# Reading a nanobody interface on a MoaF-like protein

The target is a MoaF-like domain-containing protein from Cytophagales: MKLLSIVAMLLTTATALAQTPANSSAVQNKVWHYSLSGYEVDMTYLSDTTLRWQDKTRDETDPCKTHRLSDHTLLVGWYESDKTFVSLYSDFATGEAYCHVFRPDGKIIPMKGTLVPKK

The starting binder is a nanobody (VHH): QVQLQESGGGLVQPGGSLRLSCSASGSISYMNFVGWYRQALGKQRELVANIEVDGSTNYIDSVKGRFTISRDNAKNMVYLQMNSLKPEDTAVYFCNAERVSSSHPSTLHEYWGQGTQVTVSS

The two are predicted to dock like this:
Amino acid sequence: MKLLSIVAMLLTTATALAQTPANSSAVQNKVWHYSLSGYEVDMTYLSDTTLRWQDKTRDETDPCKTHRLSDHTLLVGWYESDKTFVSLYSDFATGEAYCHVFRPDGKIIPMKGTLVPKK
Amino acid sequence: QVQLQESGGGLVQPGGSLRLSCSASGSISYMNFVGWYRQALGKQRELVANIEVDGSTNYIDSVKGRFTISRDNAKNMVYLQMNSLKPEDTAVYFCNAERVSSSHPSTLHEYWGQGTQVTVSS
């Protein structure tokens, strides 16, 4: 009885300590406008595991993985519905962004640009 | 809509140097790749060197240490300094630029120059 209670408490504590938000409230659920090598896109980080992106012709919500690198930097990766993989680095303090687009044929397209909050 | 024009090719003895220039009709600062390809007679066109949008440079192994790629974004120029030239460097050299589509970031628009002949002959 007591041993099971100790194990449950430790597992609960470990679970709580392991859950670290990747996004901050300053970033999440706000629209961010990216300009990347002449490509324009609006990004909304809905959660650590879900994002929405919208360009001139497409509007897509995809599962993602998020790494919080610092108080103001994120690395986010996701597959688009067409199996393109995107790795996006964002510095929300400086407005710098770097992106690699991984095509299904193996081409890696490097992109660089800026982000700003949208209204 | 970007047009590329090469210059600086010619005939040179082995061990000599040439500097290729590429003039762009528009901004190259946001191009995902700018660089040089070459095609020897009877061969496929191959990358020689490029500059990525983040400033990183790439070279094929056979030219490393002999060739230096650079660009001047303010002048819309790309350069290839070719030193210690060898007969196997003989080819038509093409300036190339590639930019992501404004509609599809996985699609590249490609721009090519007409080419300039480099001949390394004893």

Every structure and outcome here is computed from a modelled interface rather than measured. Numbering runs sequentially along each chain, not by an antibody scheme.

The nanobody sits with all three CDR loops on the target, largely along the strand running from target K107 to K112. In CDR1, Y30 touches target S37, F33 rests on target K107 and P110, and N32 meets target I109 while hydrogen bonding to the backbone of P110. CDR2 contributes E52 and V53. In CDR3, E98 forms a salt bridge, while V100, P105, S106 and L108 cover target S37, Y39, R103, K107, I109 and M111.

Each candidate changes the binder and is compared with the baseline, the best design so far.

## F33→H + E98→D

F33 in CDR1 lies against target K107 and P110, and E98 in CDR3 pairs with that lysine's charge. Imagine a more polar ring and a shorter acid. How does predicted affinity compare?

It is lower, and the model finds no reliable pose. Histidine may offer too little nonpolar surface, or aspartate too little reach, but the pair cannot tell us which.

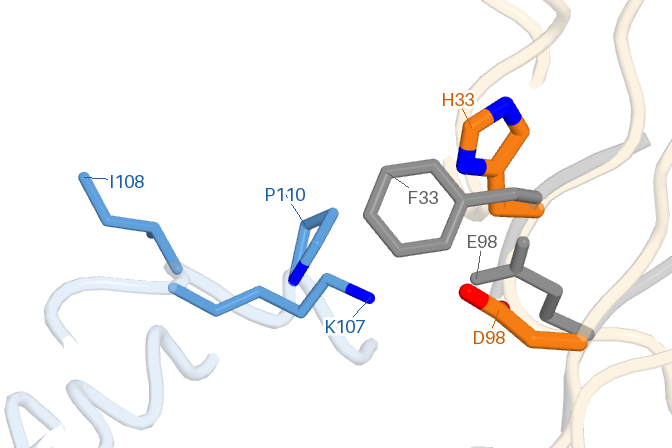
F33→H + E98→D near target K107, I108 and P110, with old side chains gray, new ones orange and target residues blue. Dashes in these pictures mark polar contacts in a single prediction; the discussion ignores those that don't recur across predictions.

## V53→L

V53 in CDR2 touches target P110, M111 and K112. Does leucine weaken the predicted interaction?

Yes, and the placement becomes uncertain. Leucine is still hydrophobic but branches farther from the backbone, so shape may matter here.

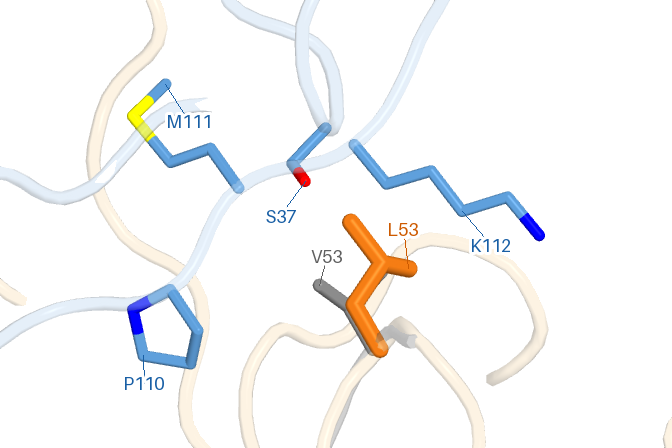
V53→L, laid onto the baseline pose, near target S37, P110, M111 and K112.

## F33→L

This candidate replaces only the ring that meets target K107 and P110. Does it show enhanced predicted affinity?

No, it is diminished, with no dependable pose. A flat aromatic face probably suits the proline ring and the lysine's carbon chain better than leucine does.

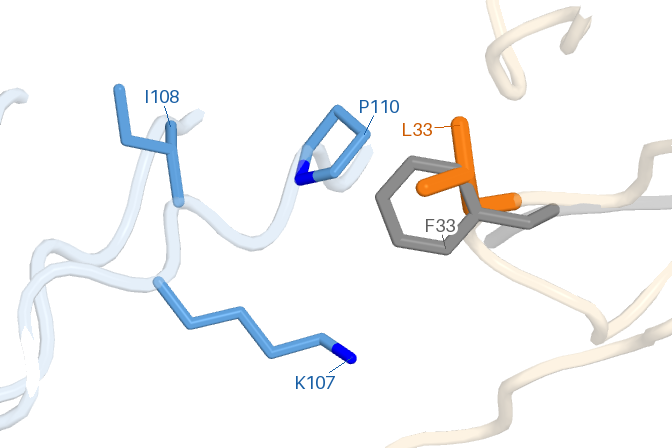
F33→L near target K107, I108 and P110.

## V53→Y

Suppose the valine against target P110, M111 and K112 becomes a tyrosine. Where does modelled affinity land?

It lands below the baseline, and the binder has no clear position. The large ring may be hard to accommodate where valine fits.

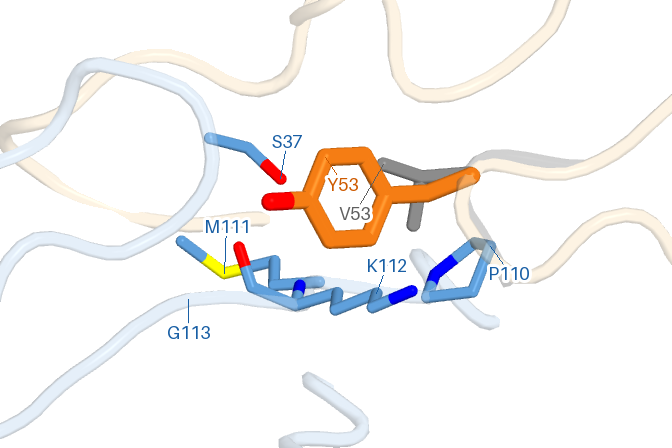
V53→Y, laid onto the baseline pose, near target S37, P110, M111, K112 and G113.

## E52→V + P105→T

E52 in CDR2 touches target P110, and P105 in CDR3 sits against target Y39 and M111. Do these changes loosen the modelled interaction?

Yes, greatly, and no convincing pose remains. Losing proline could relax the loop, while losing the acid could disturb CDR2. Either might be responsible.

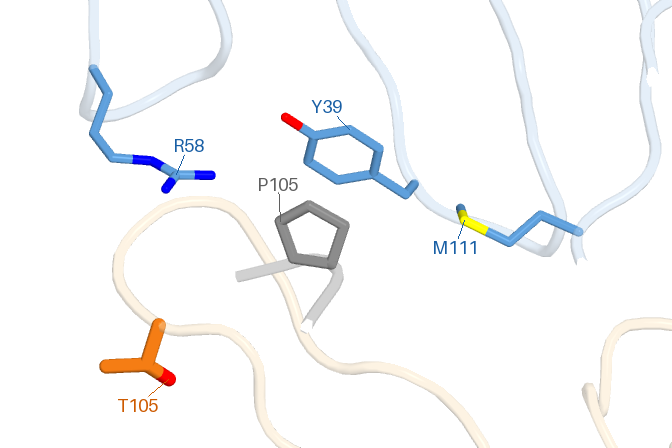
P105→T, laid onto the baseline pose, near target Y39, R58 and M111.

## V53→I

Isoleucine adds one carbon to the valine that contacts target P110, M111 and K112. Is predicted affinity enhanced?

Yes, and this candidate becomes the baseline. Curiously, I53 makes no lasting contact with the target. The pose shifts: binder H104 now lies against target W53 and R58, and binder V100 reaches target I109. Meanwhile, binder N32 loses its contacts and F33 leaves target P110.

Unlike leucine and tyrosine, isoleucine shares valine's branch next to the backbone, which may preserve the loop's shape. Its own contacts do not explain the gain.

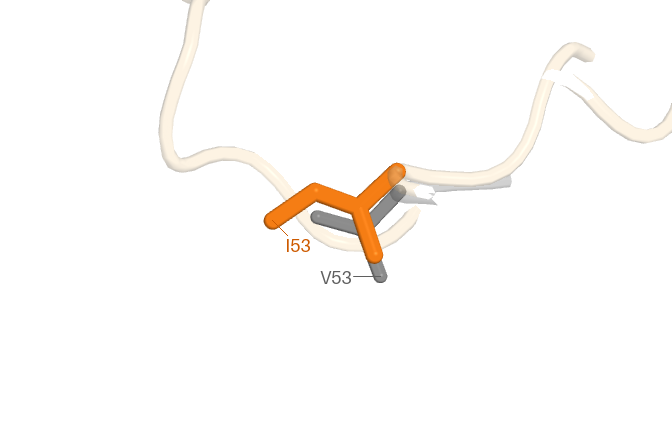
V53→I, with the old binder laid onto the new pose and no target residue close enough to draw.

## N32→T

In the baseline, which now carries I53, N32 in CDR1 has no consistent target partner. With threonine there, how does expected affinity compare?

It is far lower, with no trustworthy pose. Contacts offer no explanation, though asparagine might support a loop conformation that threonine disfavors.

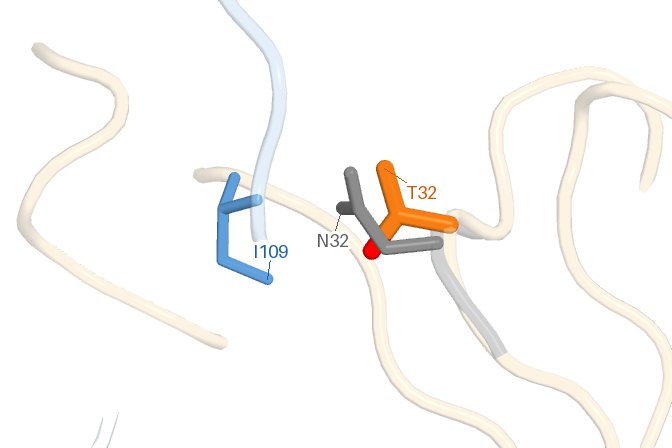
N32→T, laid onto the baseline pose, near target I109.

## V100→Y

V100 in CDR3 makes a nonpolar contact with target I109. Does tyrosine weaken the predicted interaction?

Yes, sharply, and the model cannot place the binder with confidence. The ring probably needs more room than this spot provides.

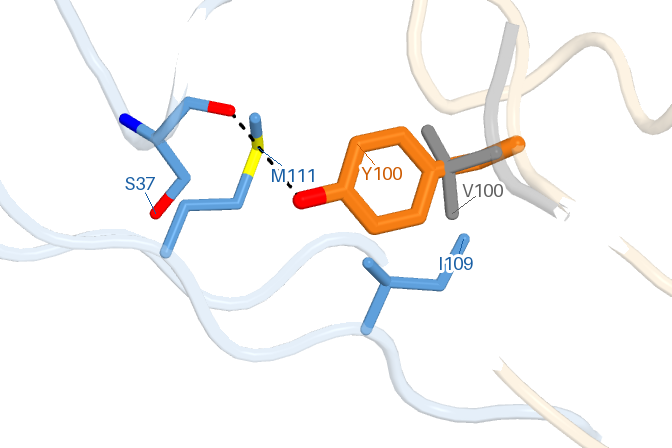
V100→Y near target S37, I109 and M111.

## F33→T + S102→R

F33 now rests on target K107 and I109, while S102 in CDR3 only grazes target Y39. Does this pair improve computed affinity?

No, it falls steeply and the pose is unresolved. Threonine gives up the ring's broad surface, and arginine brings positive charge to a site already carrying arginines and lysines. Both are plausible costs.

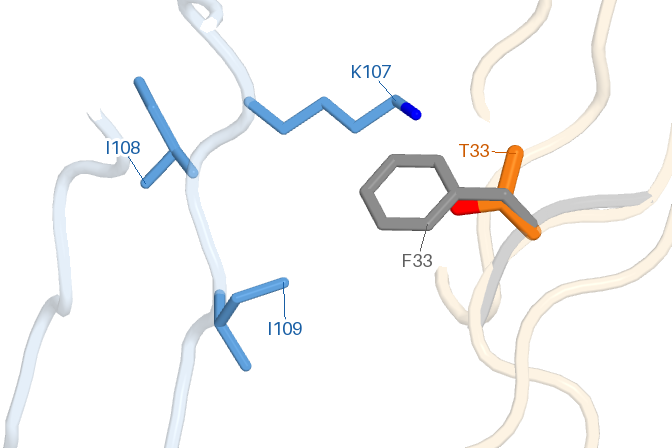
F33→T, laid onto the baseline pose, near target K107, I108 and I109.

## H104→T + P105→L

In CDR3, H104 lies against target W53 and R58 and hydrogen bonds to R58 and E80. P105 nestles against target Y39, V101 and M111. Picture both replaced: what happens to predicted affinity?

It drops. L105 keeps proline's partners, but T104 merely brushes target Y39, D55 and T57. As the pose shifts, binder N32 and F33 recover their earlier contacts, while binder S106 loses target D82 and T84, and binder L108 loses target R103. The missing histidine, which combines packing with hydrogen bonding, is a likely cost, although neither change is tested alone.

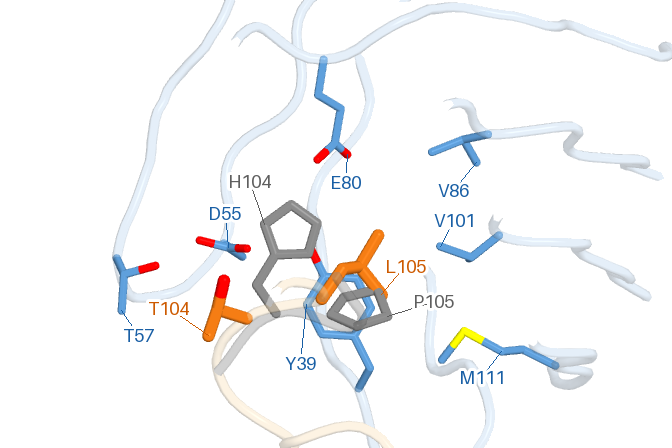
H104→T + P105→L near target Y39, D55, T57, E80, V86, V101 and M111.

## S106→D

S106 in CDR3 hydrogen bonds to target D82, touches target T84, and bonds through its backbone to target R103. Does aspartate weaken the modelled interaction?

Yes, severely, leaving no reliable pose. Although the arginine might attract an acid, target D82 and nearby E80 probably repel it.

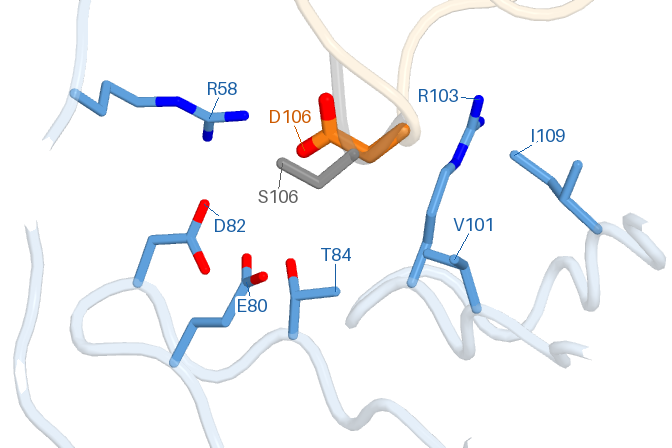
S106→D near target R58, E80, D82, T84, V101, R103 and I109.

## P105→A

Alanine trims the residue that sits against target Y39, V101 and M111. Is expected affinity higher?

No, it is much lower, and the placement is uncertain. Alanine likely leaves this hydrophobic patch underfilled, and it also removes proline's restraint on the backbone.

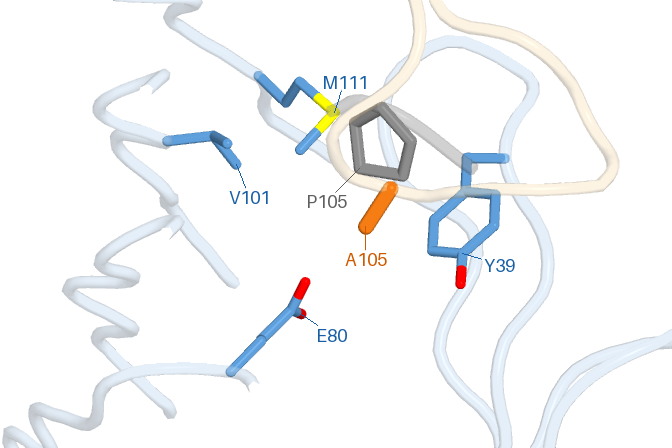
P105→A near target Y39, E80, V101 and M111.

## F33→M

Imagine a flexible methionine replacing the ring against target K107 and I109. How does predicted affinity compare?

It is far below the baseline, without a settled pose. Together with the leucine result, this suggests that hydrophobicity alone cannot stand in for a rigid, flat ring.

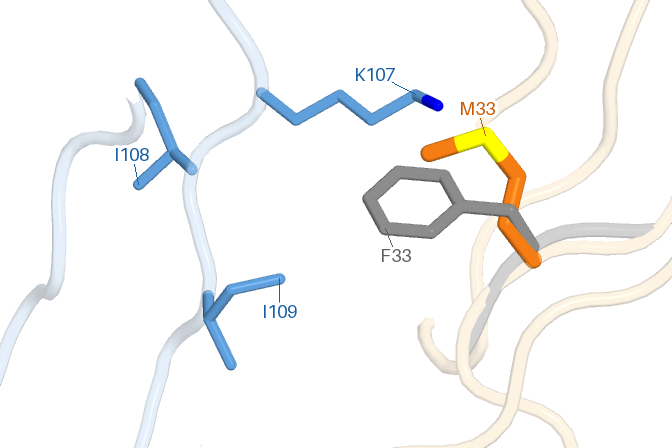
F33→M, laid onto the baseline pose, near target K107, I108 and I109.

## P105→F

Here phenylalanine takes proline's place against target Y39, V101 and M111. Does the computed interaction weaken?

Yes, by a wide margin, and no clear pose emerges. Since alanine also fares poorly and leucine keeps the contacts, the patch seems to suit a medium-sized nonpolar side chain.

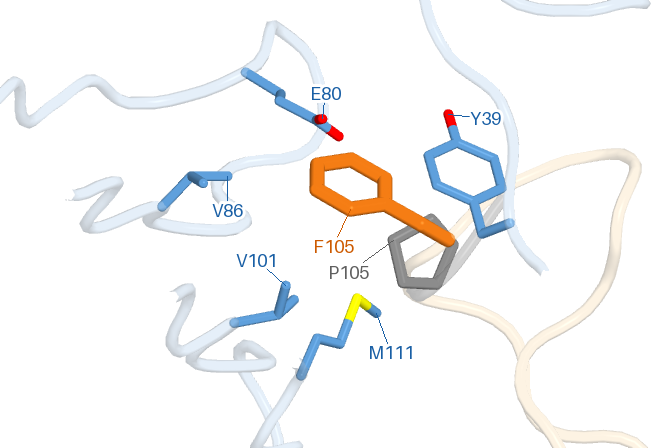
P105→F near target Y39, E80, V86, V101 and M111.

## S102→A + L108→I

Within CDR3, S102 skims target Y39 and L108 leans on target R103. Do these conservative changes enhance predicted affinity?

No, it is greatly diminished, with no dependable placement. Removing a hydroxyl or moving a branch could alter the loop's shape, but their effects cannot be separated.

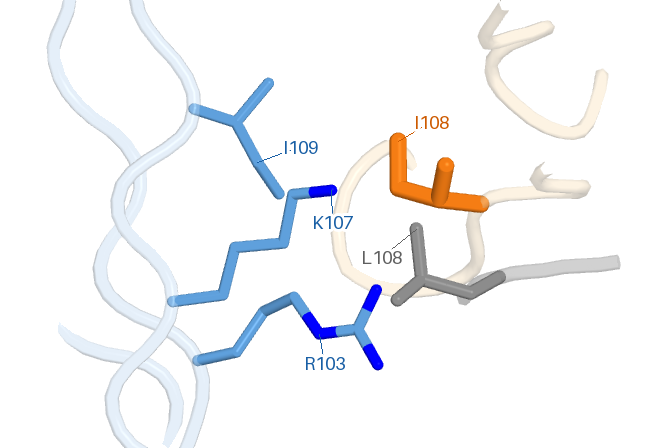
L108→I near target R103, K107 and I109.

## F33→L + V100→I

F33 contacts target K107 and I109, and V100 shares that isoleucine. With leucine and isoleucine in their places, where does modelled affinity stand?

It is far lower, and the pose is again uncertain. F33→L alone is unfavorable in the starting design, so it may contribute here. The effect of I100 remains unknown.

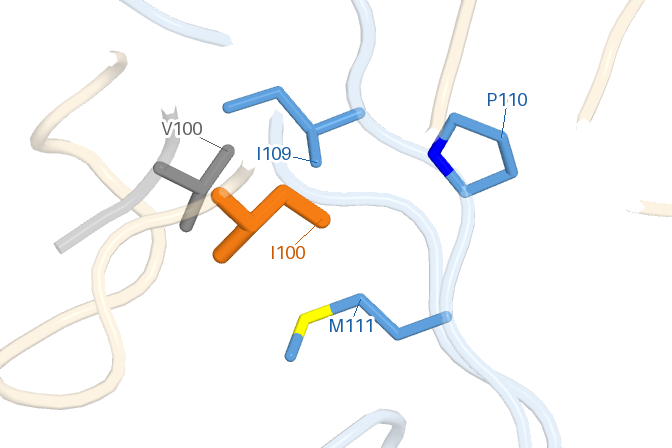
V100→I near target I109, P110 and M111.

## S103→Y

S103 in CDR3 has only glancing contact with target Y39, D55 and T57. Does a tyrosine weaken the predicted interaction?

Yes. Y103 touches the same residues just as lightly, and binder H104 loses its hydrogen bond to target R58. The extra bulk seems to disturb its neighbor without finding useful packing.

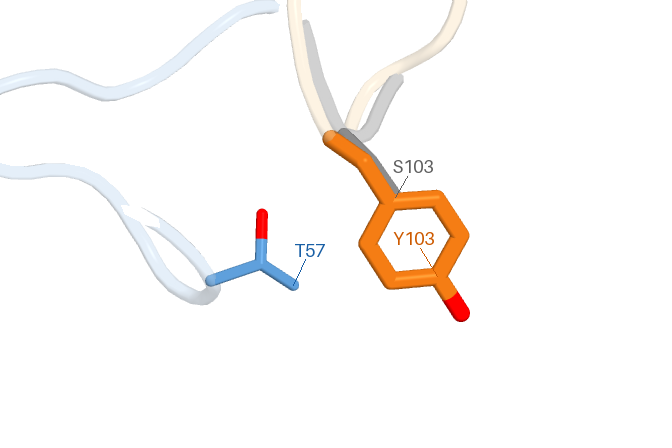
S103→Y near target T57.

## E52→D + D54→F

In CDR2, E52 now just brushes target I108, and D54 has no steady target partner. Does this candidate show enhanced predicted affinity?

Yes, greatly, and it becomes the baseline. D52 rests on target P110, while F54 spreads across target Y98, P110, M111 and K112. The pose shifts, letting binder N32 touch target I109 and hydrogen bond to target S37 and the P110 backbone. In exchange, binder F33 leaves target K107, binder V100 leaves target I109, and binder H104 loses its hydrogen bond to target R58.

An aromatic ring plausibly suits this largely nonpolar surface better than an acid does, and the shorter D52 may let the loop approach. The credit belongs to the pair, since neither change is isolated.

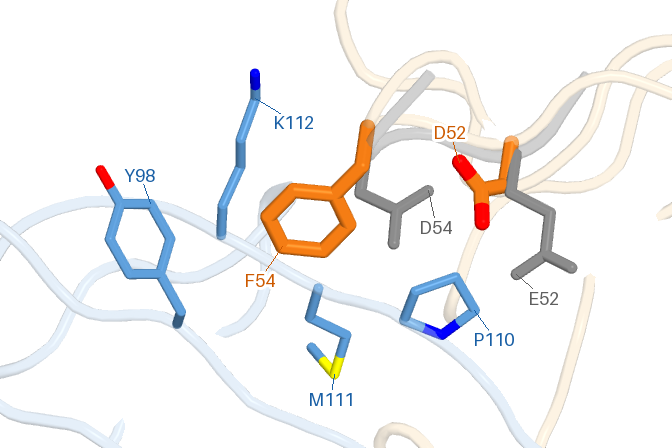
E52→D + D54→F, with the old binder laid onto the new pose, near target Y98, P110, M111 and K112.

## What this target asks of a binder

The best design overall carries E52→D + V53→I + D54→F: QVQLQESGGGLVQPGGSLRLSCSASGSISYMNFVGWYRQALGKQRELVANIDIFGSTNYIDSVKGRFTISRDNAKNMVYLQMNSLKPEDTAVYFCNAERVSSSHPSTLHEYWGQGTQVTVSS

It is predicted to bind far better than the starting design, though its modelled interface is only moderately confident.

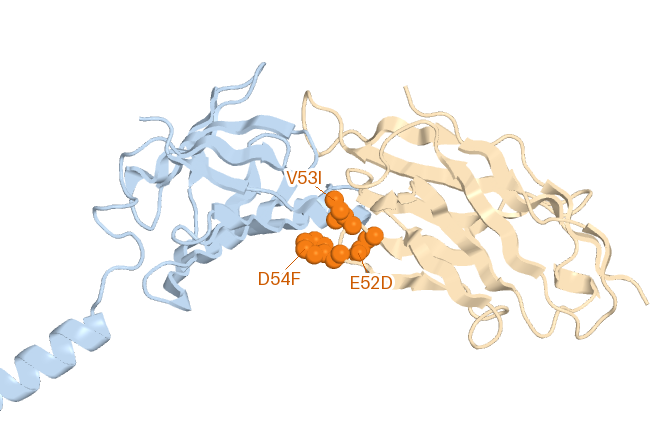
The whole final complex, with the target pale blue, the binder pale orange and side chains that differ from the start as orange spheres.

The predictions favor broad nonpolar coverage of the target strand from I109 to K112. Binder F33 supplies an aromatic face against I109 and P110, and N32 adds hydrogen bonds beside it. In CDR2, they favor a short acid at 52 together with phenylalanine at 54, flanking an isoleucine at 53. That isoleucine now touches target P110 and K112 and forms a backbone hydrogen bond to K112.

In CDR3, the predictions favor keeping the original side chains. Compact V100 meets target S37 and M111, and P105 fits against target Y39, V101 and M111. H104 packs against target W53 and R58 while hydrogen bonding to E80, and small, neutral S106 sits by target R103. E98 retains its salt bridge to target K107, and L108 covers target K107 and I109, though the evidence for E98, H104 and L108 rests on contacts and paired changes.

The modelled results argue against replacing F33, putting leucine or tyrosine at 53, adding large rings at 100, 103 or 105, shrinking P105, or placing an acid at 106. They also caution against treating a residue as expendable because it lacks contacts in one pose, as N32→T shows.